# Replacements in a minibinder against a Clostridia DUF3870 protein

The starting design is a helical minibinder of 67 residues. It lays its second and third helices across the strands of its target, a DUF3870 domain-containing protein from Clostridia.

Target sequence: MGKVHDLTGVQILNYDKNTIYVTGLAKTSKTDPISDIFSTFFVGVMVNSTDNKIIDFTCNTVSQKTSSFIESIIVGYNLLEDMDEIVSQIERRFLGTAQKALIVALKDAQNKYKMFKESGISS

Starting binder: SYIEEVLERGLRLAEENPGDPHAVFKLFGAAMERVKYDEELADQAVAAFERVSDRIMEIQKERLANQ

Here is the predicted structure of the unmutated complex.
């Protein structure tokens, strides 16, 4: 990942042309139809399209430290081929109420990446 | 409407910041928080996020098609 800082110290992402950013989401709505809270777990995954490996992760609903921890688990895995292992690592190492939502969101990101690969160059 | 404004802004952010969707994530995080007590609006905000995410993917596909 090519990250660059400008004169103000703001991190500027500088990715090559083969980097793909995919999103995934999971609704965390209650099963009770009268639930009065509706929330959604968003993830963003940066993938190198030449080898399908995860190179970065972001999430809008957790702390910076928690997001960095999840990143440390999943960066380097193949988003297409390694989902079972990714899920296993998360189940073992990321305990708490957001665990299931994270797994759903990552599978959603995988599906979007699969759709991108199918639609972009195969026809 | 609020969701229509969020959608329009999200699409603009996707066009202005190709390859860096952090502003989109900030926008939709705030939108989801604002509508969290209204199921219909929350569903509309999710749909808007999906449309903006589709646009991000289209831009990326166009970029890669240039080899």
């Amino acid at each position: 990942m090519g990250k660059v800082h400008d004169l103000t110290g703001v991190q500027i992402l500088n990715y090559d042309k083969n980097t793909i950013y995919v999103t995934g989401l999971a609704k965390t709505s209650k099963t009770d139809p009268i639930s009065d809270i509706f929330s959604t777990f968003f993830v963003g995954v940066m993938v190198n399209s030449t080898d399908n490996k995860i190179i970065d992760f972001t999430c809008n609903t957790v702390s910076q430290k928690t997001s960095s921890f999840i990143e440390s688990i999943i960066v380097g895995y193949n988003l297409l081929e390694d989902m079972d292992e990714i899920v296993s690592q998360i189940e073992r190492r990321f305990l708490g109420t957001a665990q299931k939502a994270l797994i759903v969101a990552l599978k959603d990101a995988q599906n979007k990446y699969k759709m991108f690969k199918e639609s972009g160059i195969s026809s | 409407s609020y969701i229509e404004e969020v959608l329009e802004r999200g699409l603009r952010l996707a066009e202005e910041n190709p390859g860096d969707p952090h502003a989109v994530f900030k926008l939709f995080g705030a939108a989801m928080e604002r509508v969290k007590y209204d199921e219909e609006l929350a569903d509309q905000a999710v749909a808007a996020f999906e449309r903006v995410s589709d646009r991000i993917m289209e831009i990326q596909k166009e970029r890669l098609a240039n080899q």

In the middle of the interface, binder F25, F28, M32 and F49 gather around target F42. At one end, binder K36, Y37 and E39 meet the target loop carrying I37 and F38. At the other, the last turns of helix 3 lie against target I20, Y21, V22 and F116.

All structures and outcomes here are computed from models of the interface, and none is measured. Each variant is made from and compared with the baseline, the best design up to that point.

## Q60N

Q60N is expected to enhance affinity and enters the baseline. Both amides, late in helix 3, hydrogen-bond to the backbone of target Y21 and rest against I20, but the shorter one trades packing on target Y21 for F116. Asparagine may fit better between the target's strand and helix.

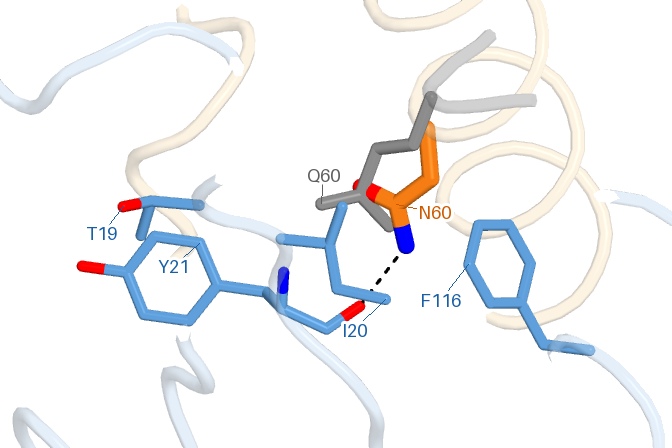
Q60N beside target I20, Y21 and F116, with the old side chain gray, the new one orange and target residues blue. Each close-up shows one of several predicted models, with close polar atoms joined by dashes; the discussion ignores those that don't recur across predictions.

## D20N

D20N is predicted to be harmful, so the baseline stands. In the loop before helix 2, aspartate grazes target L13 and Y21, while the neutral amide grazes only L13. Such faint contacts do not explain the loss.

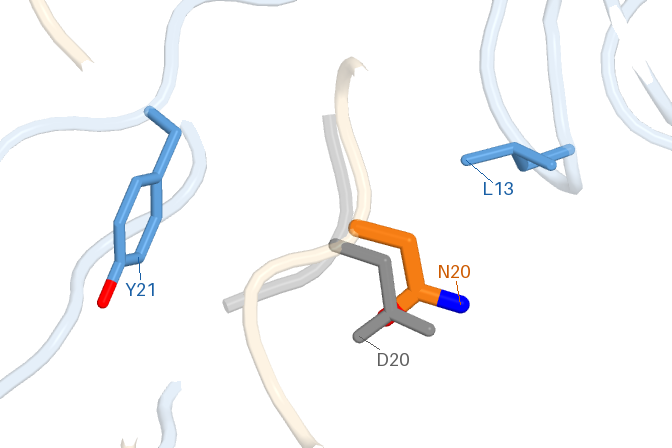
D20N with target L13 and Y21.

## N60L

N60L is expected to reduce affinity sharply. The variant cannot be placed reliably on the target, so its contacts are unknown. A leucine side chain cannot form the hydrogen bond to the backbone of target Y21, which is a plausible cause.

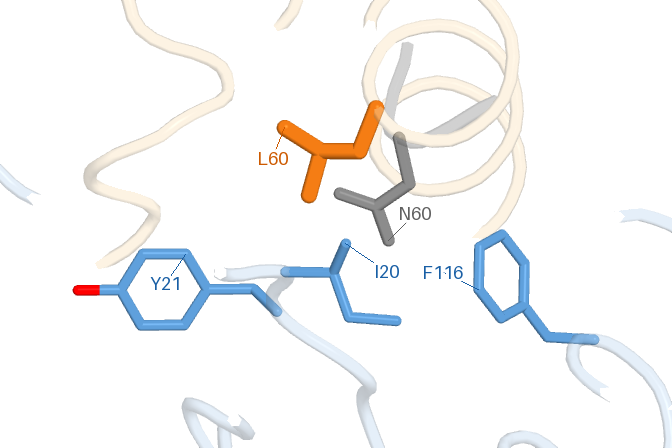
N60L laid onto the earlier design's pose, near target I20, Y21 and F116.

## D20I+F49W

Together, D20I+F49W are predicted to be very harmful, and no dependable binding mode emerges. In the baseline, binder F49 sits on target T23 and F42, where a larger indole might not fit. The loop replacement could also be responsible.

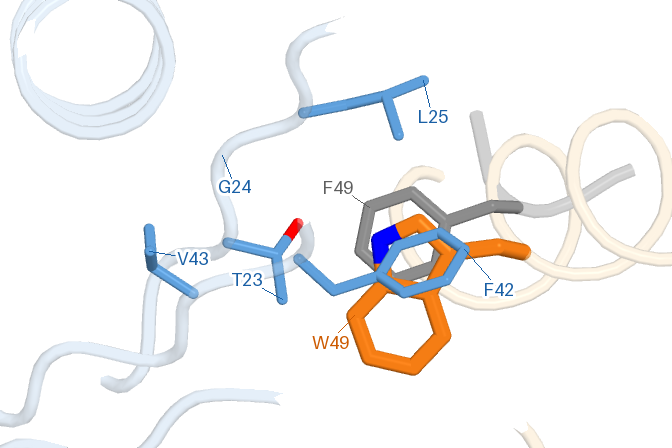
F49W with target T23, L25 and F42.

## A42S+S53V

Lower affinity is expected for A42S+S53V, both in helix 3. Binder position 42 only brushes target F38 with either residue. Valine at 53 still touches target T23 but loses serine's hydrogen bond to it, a likely cost that this pair does not isolate.

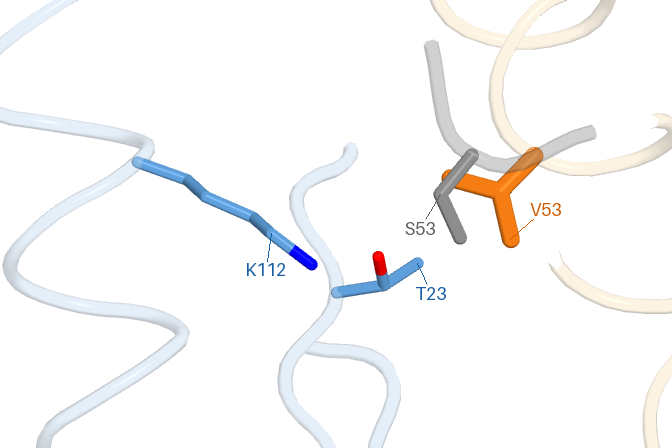
S53V with target T23 and K112.

## G29N+S53H

The prediction for G29N+S53H is harmful. Binder N29 settles against target N60, and H53 hydrogen-bonds to target T23 while reaching V22 and K112. Meanwhile, binder V46 loses target F42 and binder K61 loses target F116. The larger side chains may gain local contacts by unseating other parts of helix 3.

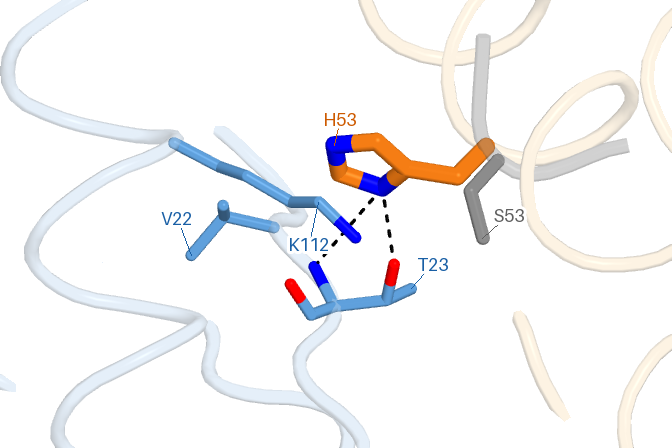
S53H with target V22, T23 and K112.

## F25V

F25V is predicted to be helpful and is carried forward. On helix 2, valine keeps the ring's contacts with target F42, V43, T58, C59 and N60, giving up T23 and G44. The backbone of binder P21 gains a hydrogen bond to target Y21, suggesting that a smaller side chain lets this end of the helix sit more snugly.

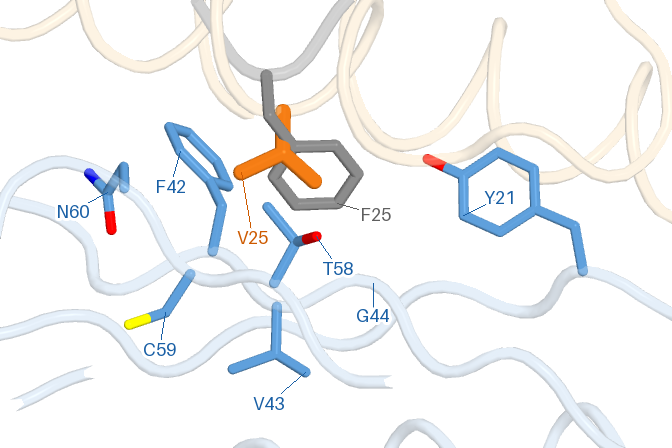
F25V among target F42, V43, T58, C59 and N60.

## M32L

M32L is predicted to be harmless, with no real gain, and the baseline keeps methionine. Either side chain on helix 2 covers target S39, T40 and F42, so this patch appears to accept both hydrophobic shapes.

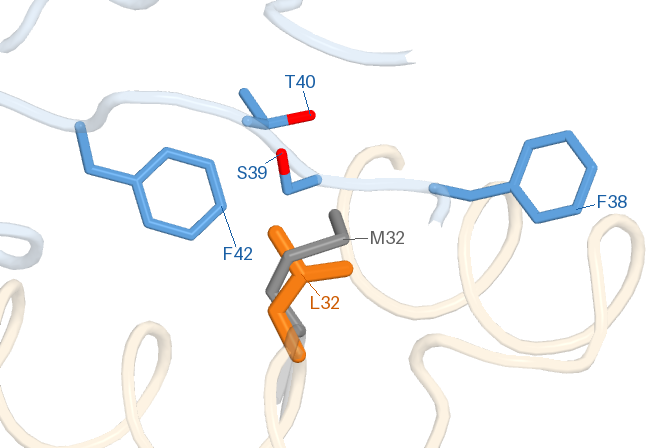
M32L with target S39, T40 and F42.

## D38N+N60D

D38N+N60D is expected to reduce affinity. Binder loop position 38 remains at the fringe of target F38. Binder D60 retains a hydrogen bond to the backbone of target Y21 but no longer touches F116. A charge may be less welcome than an amide among these nonpolar neighbours, though the two replacements are not separated.

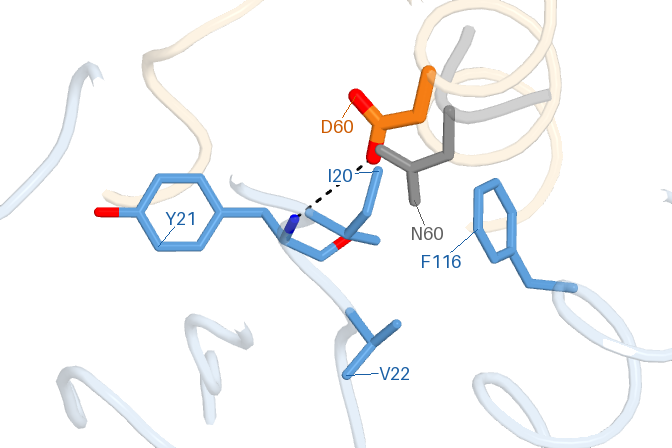
N60D with target I20, Y21 and F116.

## D20N+K61R

D20N+K61R is expected to enhance affinity greatly, and both replacements join the baseline. Near the end of helix 3, R61 stays on target F116 and turns lysine's simple contact with target S119 into a hydrogen bond. Binder N20 has no lasting contact, but nearby H22 now packs against and hydrogen-bonds to target Y21, and binder K26 bonds to the backbone of target C59. The predicted harm from D20N alone points toward arginine, but that comparison uses an earlier baseline, and the two may act together.

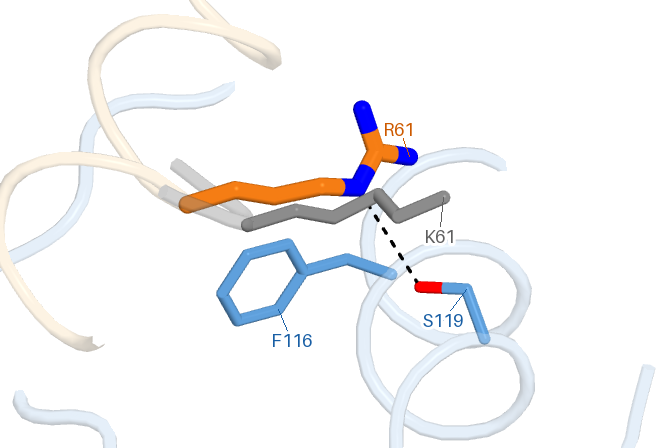
K61R with target F116 and S119.

## I56M+M57Q

A large drop in affinity is predicted for I56M+M57Q. Binder position 56 stays against target Y21. At 57, methionine lies on target V22, K112 and F116, whereas polar glutamine only skims V22 and F116. Binder H22 also loses target Y21. Poorer cover of a hydrophobic patch is a reasonable explanation, although I56M may contribute.

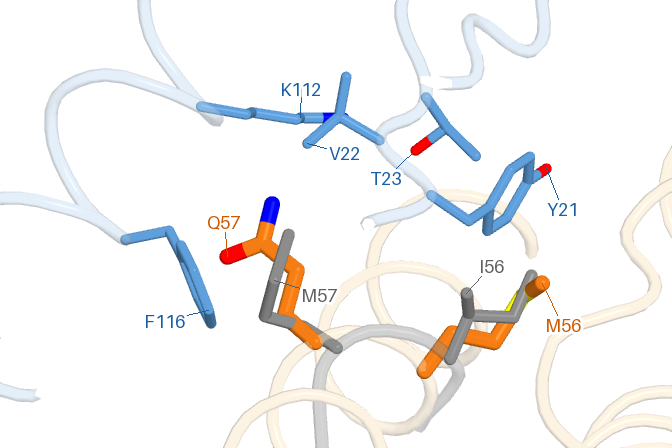
I56M+M57Q with target Y21, V22, K112 and F116.

## E39D

E39D is predicted to be very harmful. Glutamate at the start of helix 3 leans on target F38, while the shorter aspartate forms a salt bridge with target K30 instead. Binder K36 loses its packing on target I37, and binder H22 lets go of target Y21. The new charge pair apparently cannot make up for these losses.

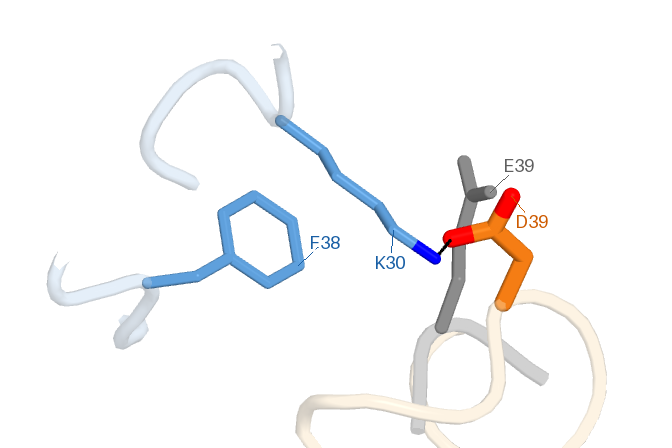
E39D with target K30 and F38.

## H22D

Affinity is expected to fall steeply with H22D. Early in helix 2, histidine hydrogen-bonds to target Y21 and D56 and rests on both, as well as on T58. Aspartate engages only T58, with a hydrogen bond. It lacks the ring that spans these residues, and its charge may be repelled by target D56.

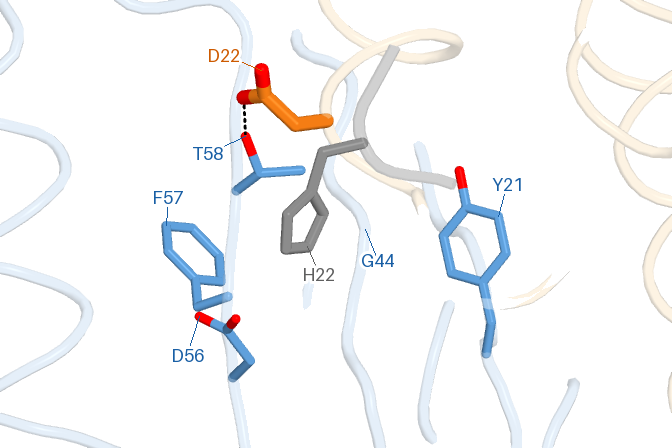
H22D with target Y21, D56 and T58.

## D43E

D43E is expected to reduce affinity substantially. The salt bridge from helix 3 to target K27 disappears, and glutamate finds no stable partner. Binder M32 also loses target T40, and binder A42 loses target F38. Since the charge is unchanged, side-chain length seems to be what matters.

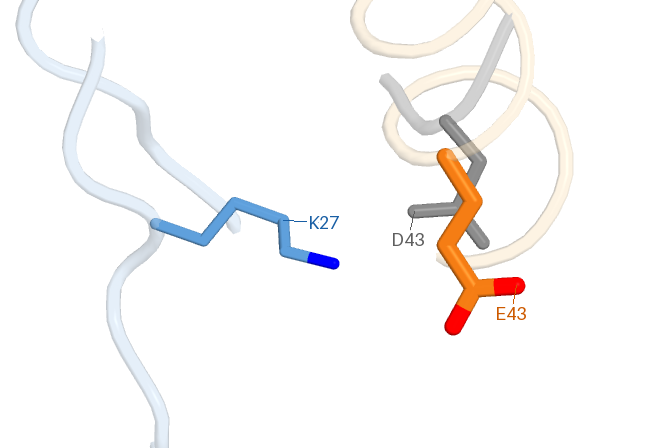
D43E with target K27.

## A42I

A42I is predicted to do considerable harm. In this baseline, alanine sits against target F38, but isoleucine holds no consistent contact. Binder K36 loses both its backbone hydrogen bond with target F38 and its packing on I37. The branched side chain probably disturbs the close approach to this target loop.

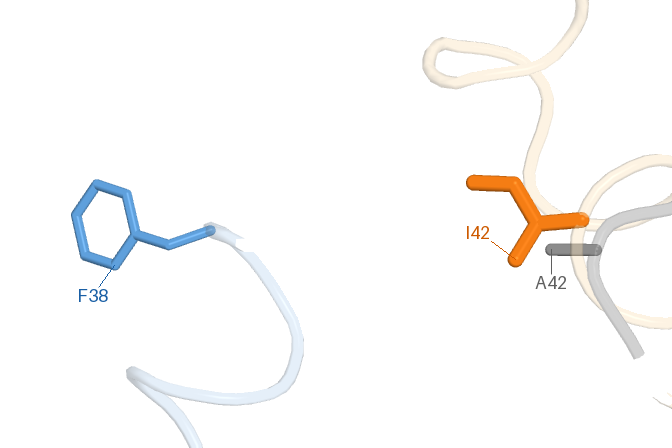
A42I with target F38.

## N60Q

N60Q, which restores the starting residue, is expected to reduce affinity greatly. The hydrogen bond to the backbone of target Y21 survives, but packing shifts from target F116 back to Y21, and binder H22 loses its hold on that tyrosine. This added loss may explain why the extra methylene matters more here than in the starting design.

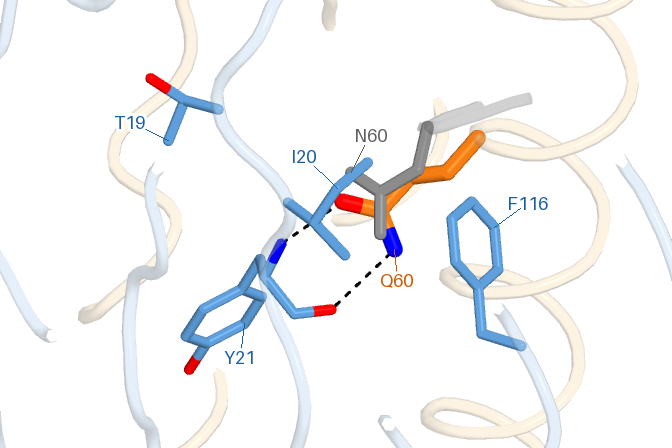
N60Q with target I20, Y21 and F116.

## E50R

E50R is predicted to be strongly harmful. Midway along helix 3, glutamate pairs with target K112 while lying near the like charge of D108. Arginine pairs with D108 instead, and both residues touch target L25. The exchange looks reasonable locally, so the cost may lie elsewhere: binder H22 loses its hydrogen bonds to target Y21 and D56, and binder A42 leaves target F38.

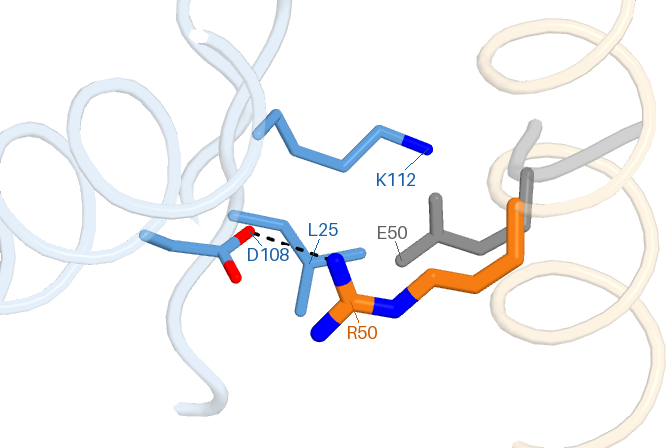
E50R with target L25, D108 and K112.

## V46F+S53R

Much lower affinity is expected for V46F+S53R, which yields no trustworthy model of the complex. In the baseline, binder V46 rests on target K27 and T40, and S53 hydrogen-bonds to target T23. Either bulky replacement could keep helix 3 from lying flat on the strands.

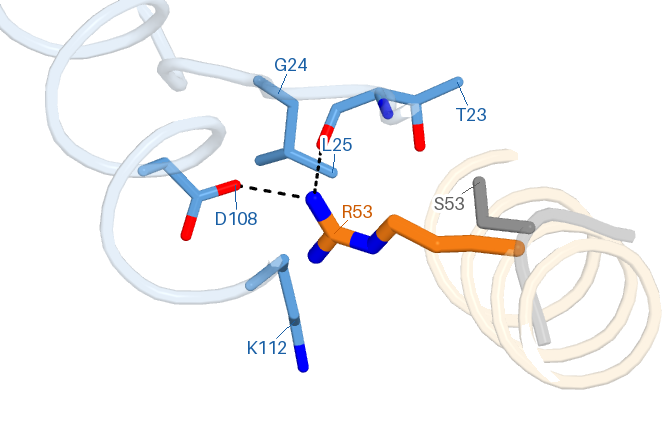
S53R with target T23, L25, D108 and K112.

## The final design and what the target wants

The best design carries D20N+F25V+Q60N+K61R and is expected to have much higher affinity than the start. Its interface is predicted with confidence.

Final binder: SYIEEVLERGLRLAEENPGNPHAVVKLFGAAMERVKYDEELADQAVAAFERVSDRIMEINRERLANQ

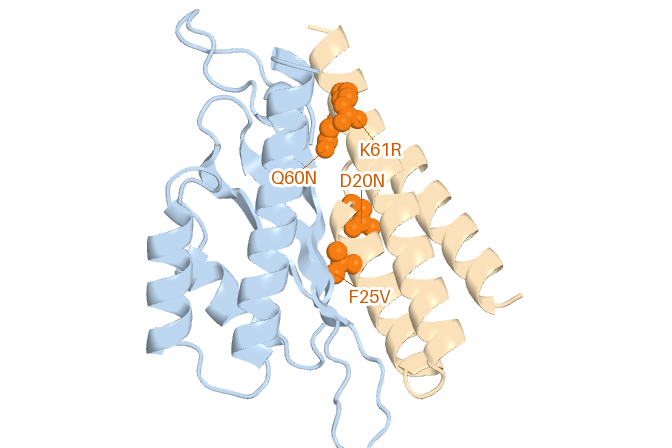
The whole final complex, with the target pale blue, the binder pale orange and side chains that differ from the start as orange spheres.

The predictions favor a hydrophobic centre without excess bulk. Around target F42, that means valine at binder position 25, methionine or leucine at 32, and the retained phenylalanines at 28 and 49. Binder M57 covers target V22 and F116, and a small A42 with E39 suits the loop at target F38.

Around this centre, they favor polar side chains of particular reach: binder H22 for target Y21 and D56, D43 for target K27, E50 for target K112, and N60 for the backbone of target Y21. Binder S53 at target T23 and R61 at target S119 also appear suitable, though their support, like that for F49 and M57, comes only from paired replacements.

The predictions argue against adding bulk where helix 3 meets the target, changing the length of the acids at binder 39 and 43, placing an acid at 22, or reversing the charge at 50. A new contact tends to be a poor trade when existing ones at either end of the interface are lost with it.